# Mutating a nanobody against the sulfurtransferase TusA

The target is the archaeal sulfurtransferase TusA.

Target sequence: MEKLDVRGKVCPLPLFYAKRKISEMEPGEELEVITDDQTAKETIPKWSKIHDQEVVSIEDEDDFIRIRIRKRK

Starting nanobody, numbered sequentially along the chain: QVQLVESGGGSVQAGGSLRLSCAASGVTGTIRVMGWFRQAPGKQREFVAAIFIEDGDTYYADSVKGRFTITRDNAKNTMYLQMDSLKPEDTAVYYCNALLEPRPNEFRLYWGQGTQVTVSS

Computed backbone of the complex, before any changes:
């Protein structure tokens, strides 16, 4: 499982990092993104779906959001 | 030193079009992402569109998809937002931003001053 902690960063930085990390991954690998940016909660999953990746989960924690994405291709 | 300047805002009737520009000057290093945000009175600032410079990938908020088009002039460090089929709900101050990488793995985010767009019914 790859991990990416982008707390304290605001759009477009969380999406930029997630996009770059996913491009470096192999199909079948998972990325866990930790963010406190509400824009990233929407943009990262939607970007991932548009580019045919799997959004495994989106979990709201007390002070951050956990997004899990599986690279399909 | 780094400055983002929006232009092209104004007033237009519903169904009309406007084209916003965002010119970046004083840039050191690499621009990685450019984007548009908007804020209507009494509302939170919301994402509109982004363009990733390396591969030209674009992304749009659902509320503007199919009506707005983000493009970039590679030669000028200038980004555009073509806004068609405008609705009164699109009335807002529009801001551009840019994510720069002045040195490897160092990122800085810059914002423009904003330009007003008003759409009358």
């Amino acid at each position: 499982m790859e991990k990416l902690d982008v707390r304290g960063k605001v759009c477009p930085l969380p999406l930029f990092y997630a996009k770059r990390k996913i491009s470096e991954m192999e199909p079948g690998e998972e990325l866990e993104v930790i963010t406190d940016d509400q824009t990233a909660k929407e943009t990262i999953p939607k970007w991932s779906k548009i580019h045919d990746q799997e959004v495994v989960s989106i979990e709201d924690e007390d002070d951050f959001i956990r997004i899990r994405i599986r690279k399909r291709k | 030193q780094v400055q983002l300047v929006e232009s092209g805002g104004g007033s237009v009737q519903a169904g009309g079009s406007l084209r916003l520009s965002c010119a970046a000057s004083g840039v050191t290093g690499t621009i990685r992402v450019m984007g548009w945000f908007r804020q209507a009175p009494g509302k939170q600032r919301e994402f509109v569109a982004a363009i990733f410079i390396e591969d030209g990938d674009t992304y749009y908020a659902d509320s503007v998809k199919g009506r707005f088009t983000i493009t970039r002039d590679n030669a000028k460090n200038t980004m555009y937002l073509q806004m068609d089929s405008l609705k009164p709900e699109d009335t807002a101050v529009y801001y551009c931003n840019a994510l720069l990488e002045p040195r490897p793995n160092e990122f800085r985010l810059y914002w423009g001053q904003g330009t007003q767009v008003t759409v009358s019914s």

Every structure and every effect on binding here is a computational prediction, and none is measured.

## Mutant 1

Problem: Would D57Y, in CDR2, likely compromise the binder's hold on the target?

Solution: Unlikely; the predicted hold stays about the same. The binder's Asp57 forms a salt bridge with target Lys19 and hydrogen bonds with target Trp47 and His51. Tyrosine gives these up and packs against the two rings, perhaps an even trade. Elsewhere, binder Asn105 gains a hydrogen bond to target Arg20, and binder Tyr59 loses contact with Trp47. The starting design remains the running best.

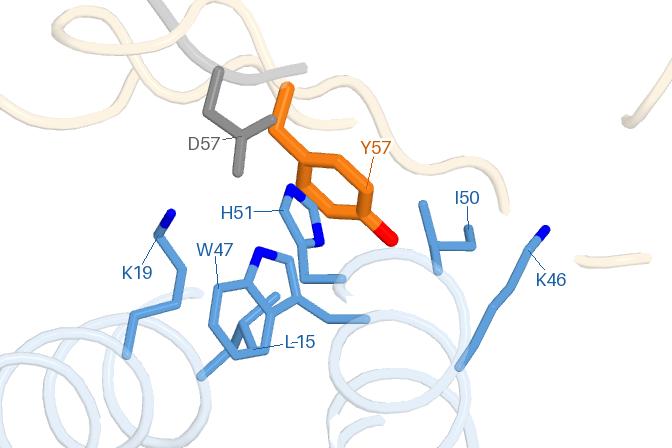
D57Y near target Lys19, Trp47 and His51, with the old side chain gray, the new one orange and target residues blue. Each close-up shows one of several predicted models, with close polar atoms joined by dashes; the description keeps to bonds found in a majority of the models.

## Mutant 2

Problem: Do D57V in CDR2 and L109A in CDR3 weaken binding?

Solution: Yes, they are predicted to. Valine cannot make Asp57's polar contacts, and alanine shortens a side chain that grazes target Val10, Cys11 and Pro12. The mutant has no reliable placement on the target, so the cause is uncertain. Neither mutation is kept.

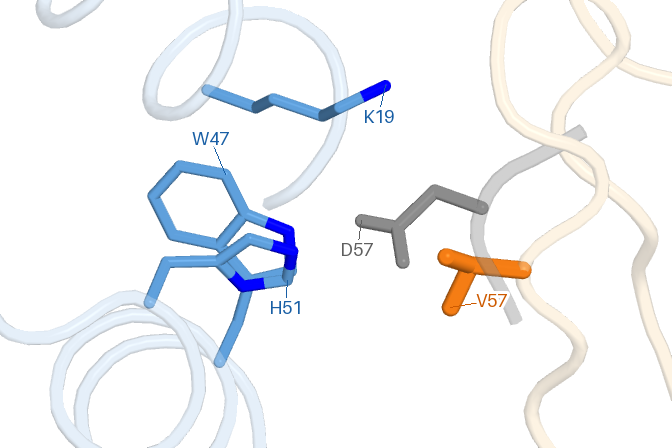
D57V with target Lys19, Trp47 and His51.

## Mutant 3

Problem: What happens to affinity when Y59D in CDR2 and L99V in CDR3 are introduced?

Solution: Predicted affinity falls. The binder's Tyr59 lies against Thr43, Lys46, Trp47 and Ile50 on a target helix, whereas aspartate offers only a salt bridge with Lys46. Valine at 99 keeps leucine's contact with target Leu13 but exchanges Phe16 for Pro12. One charge pair may be poor compensation for a broad aromatic contact, though either mutation could be responsible. Both are dropped.

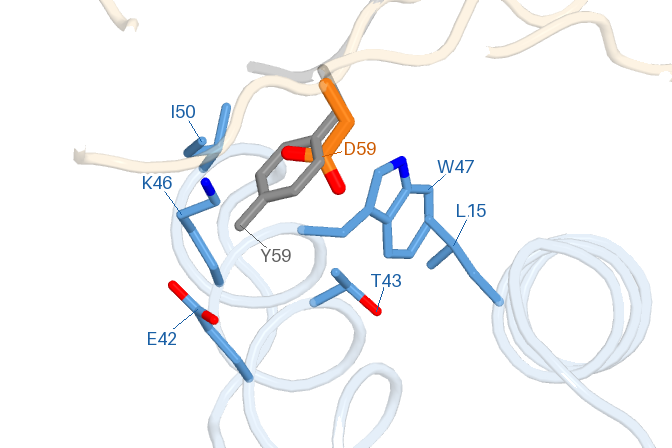
Y59D with target Thr43, Lys46, Trp47 and Ile50.

## Mutant 4

Problem: Explain what N105D, in CDR3, does to binding.

Solution: It leaves predicted binding essentially unchanged. The binder's Asn105 only brushes target Arg20, and aspartate turns this into a salt bridge. Charge pairs can yield little because both partners must shed water, which may apply here. The running best stands.

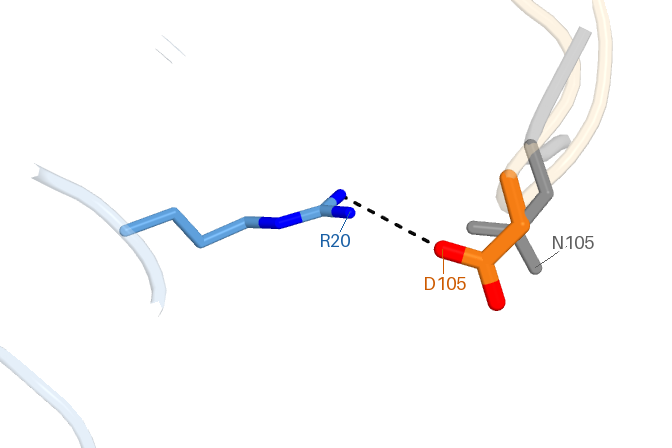
N105D with target Arg20.

## Mutant 5

Problem: Are D57E and L99A bad news for binding?

Solution: No, the prediction is good news. Glutamate keeps the salt bridge to target Lys19 and the hydrogen bonds to Trp47 and His51, and with its extra carbon it also packs against Trp47. Alanine at 99 retains target Leu13 but releases Phe16.

Elsewhere, binder Phe37 meets target Pro12 and the backbone of binder Tyr60 hydrogen-bonds to target Lys46, although binder Arg32 approaches the similarly charged target Arg20. Longer reach at 57 and less bulk at 99 may both help. This mutant becomes the running best.

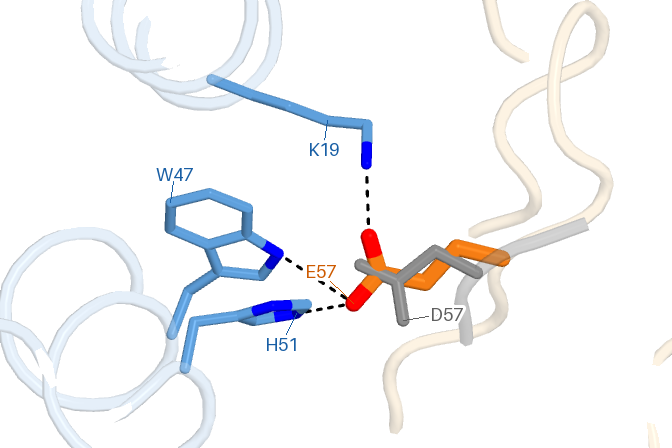
D57E with target Lys19, Trp47 and His51.

## Mutant 6

Problem: Would E57L, together with F107Y in CDR3, likely compromise the binder's hold?

Solution: Yes, the predicted hold is far weaker. Leucine removes the carboxylate that engages target Lys19, Trp47 and His51. Tyrosine adds a hydroxyl to a ring resting on target Leu13, Phe16 and Tyr17. The modelled complex is too uncertain to show what replaces these contacts, and both mutations are discarded.

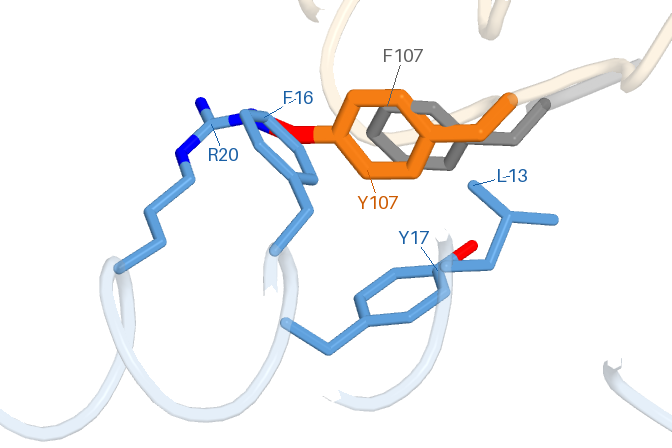
F107Y with target Leu13, Phe16, Tyr17 and Arg20.

## Mutant 7

Problem: Do D55Q and E57N, both in CDR2, weaken binding?

Solution: Yes, severely, according to the prediction. The binder's Asp55 and Glu57 each form a salt bridge with target Lys19, and the two amides neutralize both. Leaving the lysine without an acidic partner is a plausible cause, but no trustworthy binding geometry emerges to confirm it. The running best keeps both acids.

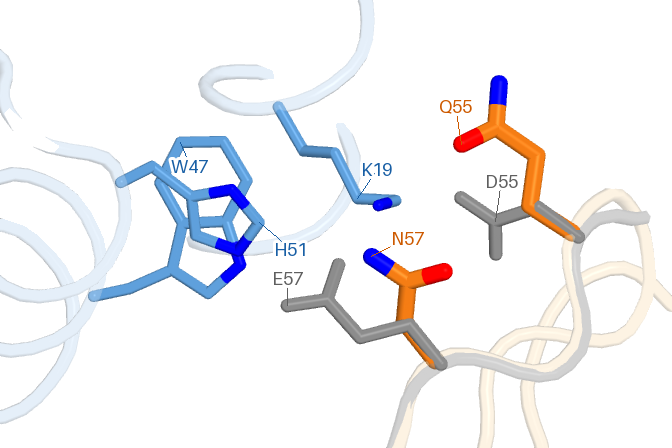
E57N and D55Q, laid onto the earlier design's pose, with target Lys19, Trp47 and His51.

## Mutant 8

Problem: What happens to affinity when F52M and Y59R are introduced into CDR2?

Solution: Predicted affinity falls sharply. The binder's Phe52 covers target Leu15, Phe16 and Lys19, while Tyr59 covers Leu15, Thr43, Lys46, Trp47 and Ile50. Two rigid rings become flexible chains, and arginine could bring positive charge near Lys46. Either might hurt, but the mutant's position on the target is unresolved. It is set aside.

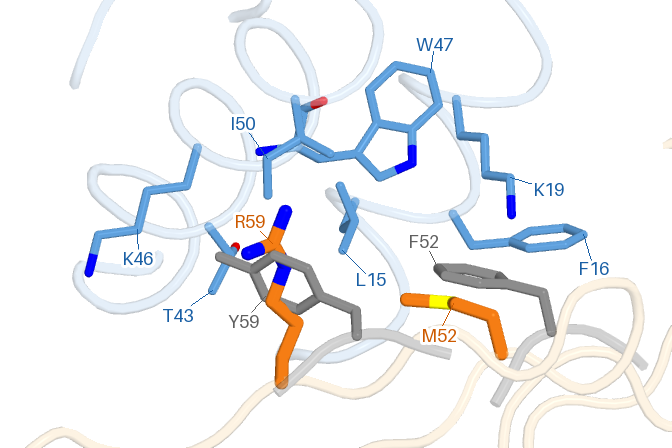
Y59R and F52M with target Leu15, Phe16, Lys19, Lys46 and Trp47.

## Mutant 9

Problem: Explain what R32E, in CDR1, and E57D do to binding.

Solution: They impair predicted binding. Glutamate at 32 still packs against target Phe16 and ends the like-charge encounter with Arg20, which looks helpful. Aspartate at 57 keeps its polar contacts but no longer packs against target Trp47. Binder Tyr60 also loses its backbone hydrogen bond, while binder Phe47 gains target Thr43. The result fits a preference for the longer acid at 57, without clearing R32E. Neither is kept.

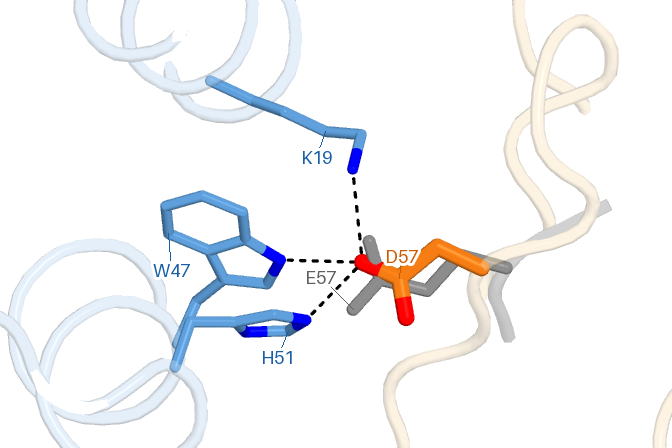
E57D with target Lys19, Trp47 and His51.

## Mutant 10

Problem: Are P102I and N105E, both in CDR3, bad news for binding?

Solution: No, they are good news for predicted binding. Neither original residue touches the target consistently in the running best, and neither does the new Ile102. Glu105 forms a salt bridge with target Arg20, while binder Glu101 loses its own bridge to that residue. Binder Arg32 no longer sits close to Arg20, and Tyr60's backbone hydrogen bond disappears.

Aspartate made a bridge from 105 without benefit in mutant 4, so the charge pair alone is an incomplete explanation. Glutamate's reach may matter, or removing proline may reshape the loop. Both mutations join the running best.

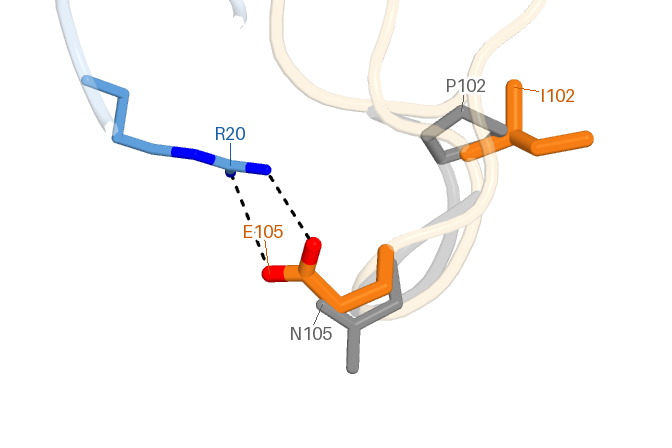
N105E and P102I with target Arg20.

## Mutant 11

Problem: Would F52Y and Y59M likely compromise the binder's hold?

Solution: Yes, the modelled hold loosens greatly. Tyr52 keeps phenylalanine's packing and adds a hydrogen bond to the backbone of target Pro12. Met59 retains most of tyrosine's partners but loses target Ile50. Binder Glu57 shifts its packing from target Trp47 to His51, and Tyr60 regains its bond to Lys46.

These modest changes do not explain so large a drop. Partly burying a hydroxyl at 52 or losing the ring at 59 may be costly. The running best stands.

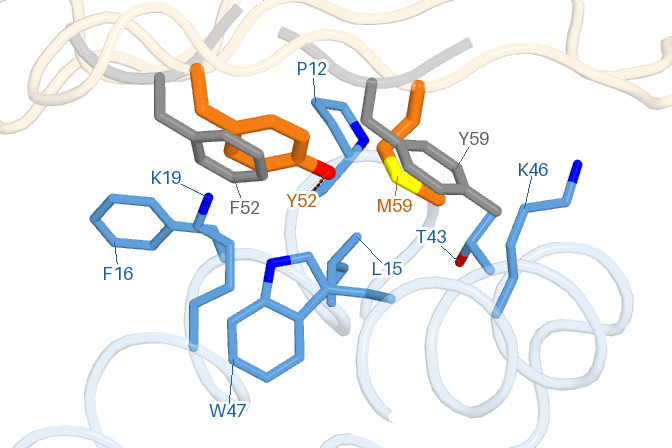
Y59M and F52Y with target Pro12, Leu15, Phe16, Thr43 and Trp47.

## Mutant 12

Problem: Does N97T, at the base of CDR3, weaken binding?

Solution: Yes, it is predicted to. The binder's Asn97 hydrogen-bonds to the backbone of target Cys11, in a loop. The shorter, branched threonine packs against Pro12 instead. Since this is the only mutation, the hydrogen bond appears more valuable than the packing that replaces it. Asn97 stays.

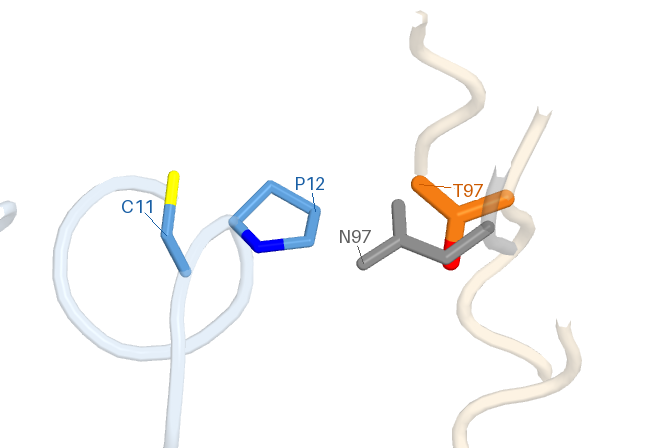
N97T with target Cys11 and Pro12.

## Mutant 13

Problem: What happens to affinity when A50V is introduced into CDR2?

Solution: Predicted affinity rises. The binder's Ala50 hardly reaches target Pro12, whereas valine packs against it, even as binder Phe37 loses its contact with that proline. The two added methyl groups probably fill a gap beside the nonpolar ring. With no accompanying mutation, the gain belongs to A50V, which enters the running best.

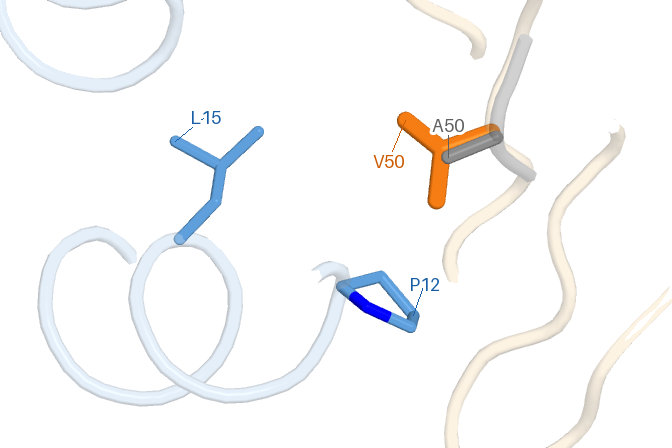
A50V with target Pro12 and Leu15.

## Mutant 14

Problem: Explain what F52I and E57D do to binding.

Solution: They greatly impair predicted binding. Isoleucine still touches target Phe16 and Lys19 but misses Leu15. Aspartate again keeps the polar contacts while giving up packing against target Trp47. Binder Tyr59 also leaves Trp47 and picks up Lys46, and like charges draw together: binder Arg32 with target Arg20, and binder Asp62 with target Glu42. Thinner packing across both target helices may explain the drop. Both mutations are discarded.

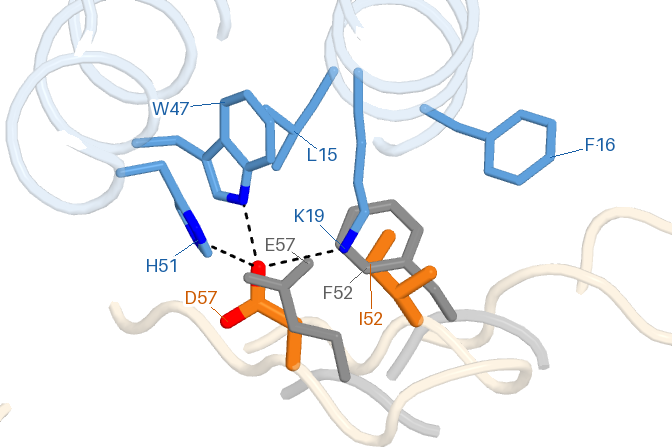
E57D and F52I with target Leu15, Phe16, Lys19, Trp47 and His51.

## Mutant 15

Problem: Are E57N and E105Q bad news for binding?

Solution: Yes, the prediction is very bad news. Asn57 only skims target Lys19 and His51, and Gln105 only skims target Tyr17 and Arg20. Binder Glu101 resumes its bridge to Arg20, and Tyr59 picks up target Lys46, but these evidently do not compensate. Two salt bridges and Glu57's other contacts go at once, so the cost cannot be apportioned. Both glutamates stay.

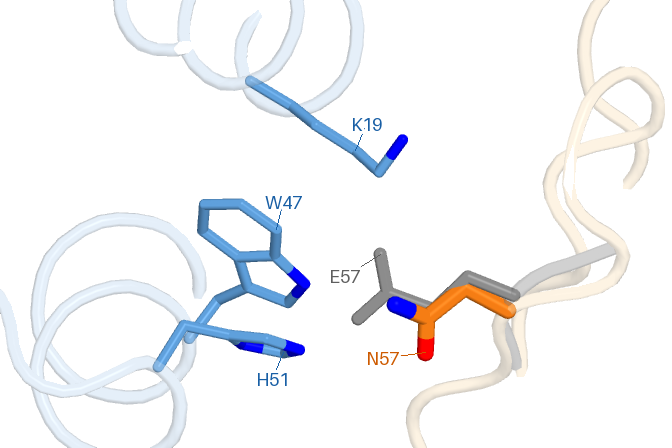
E57N with target Lys19, Trp47 and His51.

## Mutant 16

Problem: Would F107Y alone likely compromise the binder's hold?

Solution: Unlikely; the computed hold is much the same. The ring stays against target Leu13, Phe16 and Tyr17, and the hydroxyl adds a hydrogen bond to Arg20 with no evident benefit. This points to E57L as the likelier problem in mutant 6, although the surrounding design has since changed. The running best keeps Phe107.

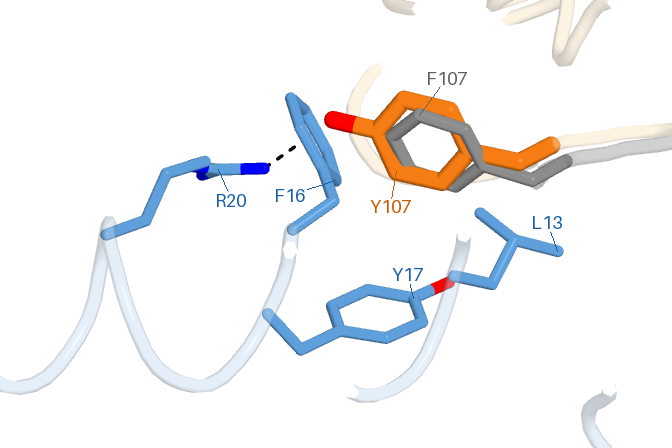
F107Y with target Leu13, Phe16, Tyr17 and Arg20.

## Mutant 17

Problem: Do V33T, in CDR1, and L109R weaken binding?

Solution: Yes, predicted binding is much weaker. Thr33 keeps valine's contacts with target Pro12 and Phe16 but puts a hydroxyl against these nonpolar groups. Where Leu109 lightly touches the target, arginine packs against Val10 and hydrogen-bonds to the backbone of Cys11.

Meanwhile, binder Asn97 loses its own bond to Cys11, Ala99 loses target Leu13, and Phe47 loses target Thr43. Arginine may displace better contacts, though Thr33 could contribute. Neither is kept.

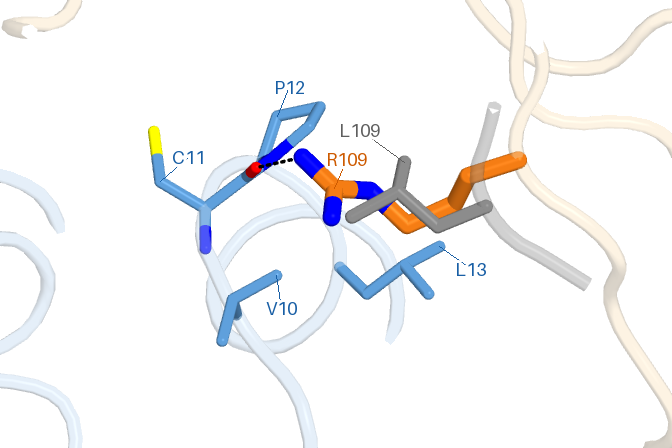
L109R with target Val10, Cys11, Pro12 and Leu13.

## Mutant 18

Problem: What happens to affinity when E57N and N97V are introduced?

Solution: Predicted affinity falls steeply. Asn57 packs against target Trp47 but makes none of glutamate's polar contacts. Val97, like threonine earlier, trades the Cys11 hydrogen bond for packing against Pro12. Binder Tyr59 gains target Lys46 and Leu109 gains target Leu13, yet added packing seems unable to offset losses at two polar sites. The running best stands.

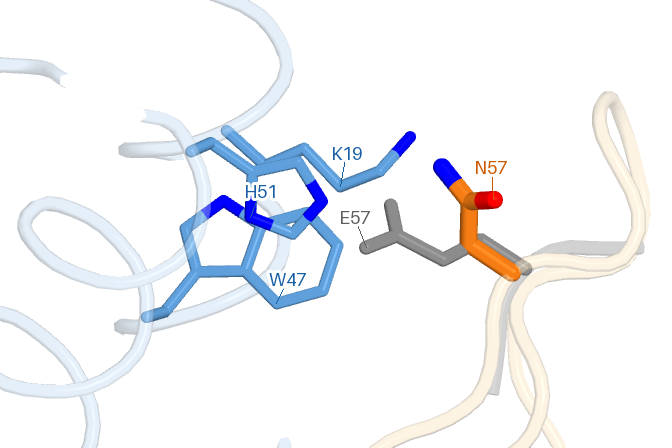
E57N with target Lys19, Trp47 and His51.

## What TusA wants from a binder

The overall best is mutant 13, carrying A50V, D57E, L99A, P102I and N105E. Its interface is modelled with confidence, and it is predicted to bind far better than the starting design.

Final sequence: QVQLVESGGGSVQAGGSLRLSCAASGVTGTIRVMGWFRQAPGKQREFVAVIFIEDGETYYADSVKGRFTITRDNAKNTMYLQMDSLKPEDTAVYYCNAALEIRPEEFRLYWGQGTQVTVSS

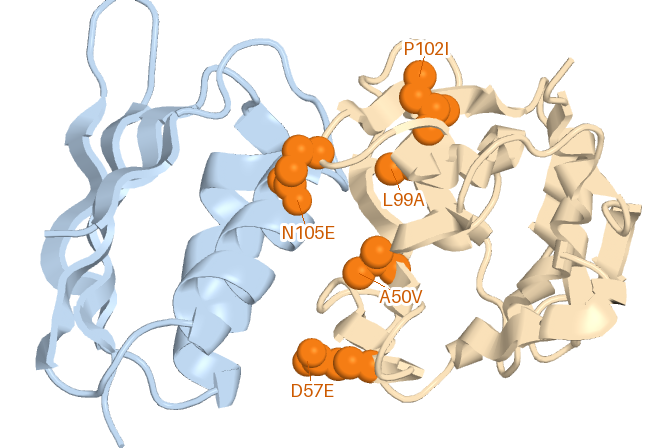
The final complex, with the target pale blue, the binder pale orange and side chains that differ from the start as orange spheres.

The predictions favor close nonpolar packing around target Cys11, Pro12, Leu13, Leu15 and Phe16. On the binder, Val33 and Val50 meet Pro12, framework residues Phe37 and Phe47 meet Cys11, and alanine suffices against Leu13 at 99. Phe52 and Tyr59 supply broad rings against the target's helices, while 107 accepts phenylalanine or tyrosine. Asn97 adds a hydrogen bond to the Cys11 backbone.

They also favor acids facing the target's positive charges: binder Asp55 and Glu57 at Lys19, Asp62 at Lys46, and Glu105 at Arg20. Glutamate looks best at 57, where it also engages Trp47 and His51, although tyrosine matches aspartate there without a charge. The clearest individual evidence supports Val50 and Asn97, since most other preferences come from paired mutations.

The predictions argue against replacing Asn97 with a branched residue. They also disfavor combinations that replace Phe52 or Tyr59, put an amide or aliphatic side chain at 57, or pair threonine at 33 with arginine at 109. An extra hydrogen bond or salt bridge does not by itself improve predicted binding, so a new contact needs weighing against those it displaces.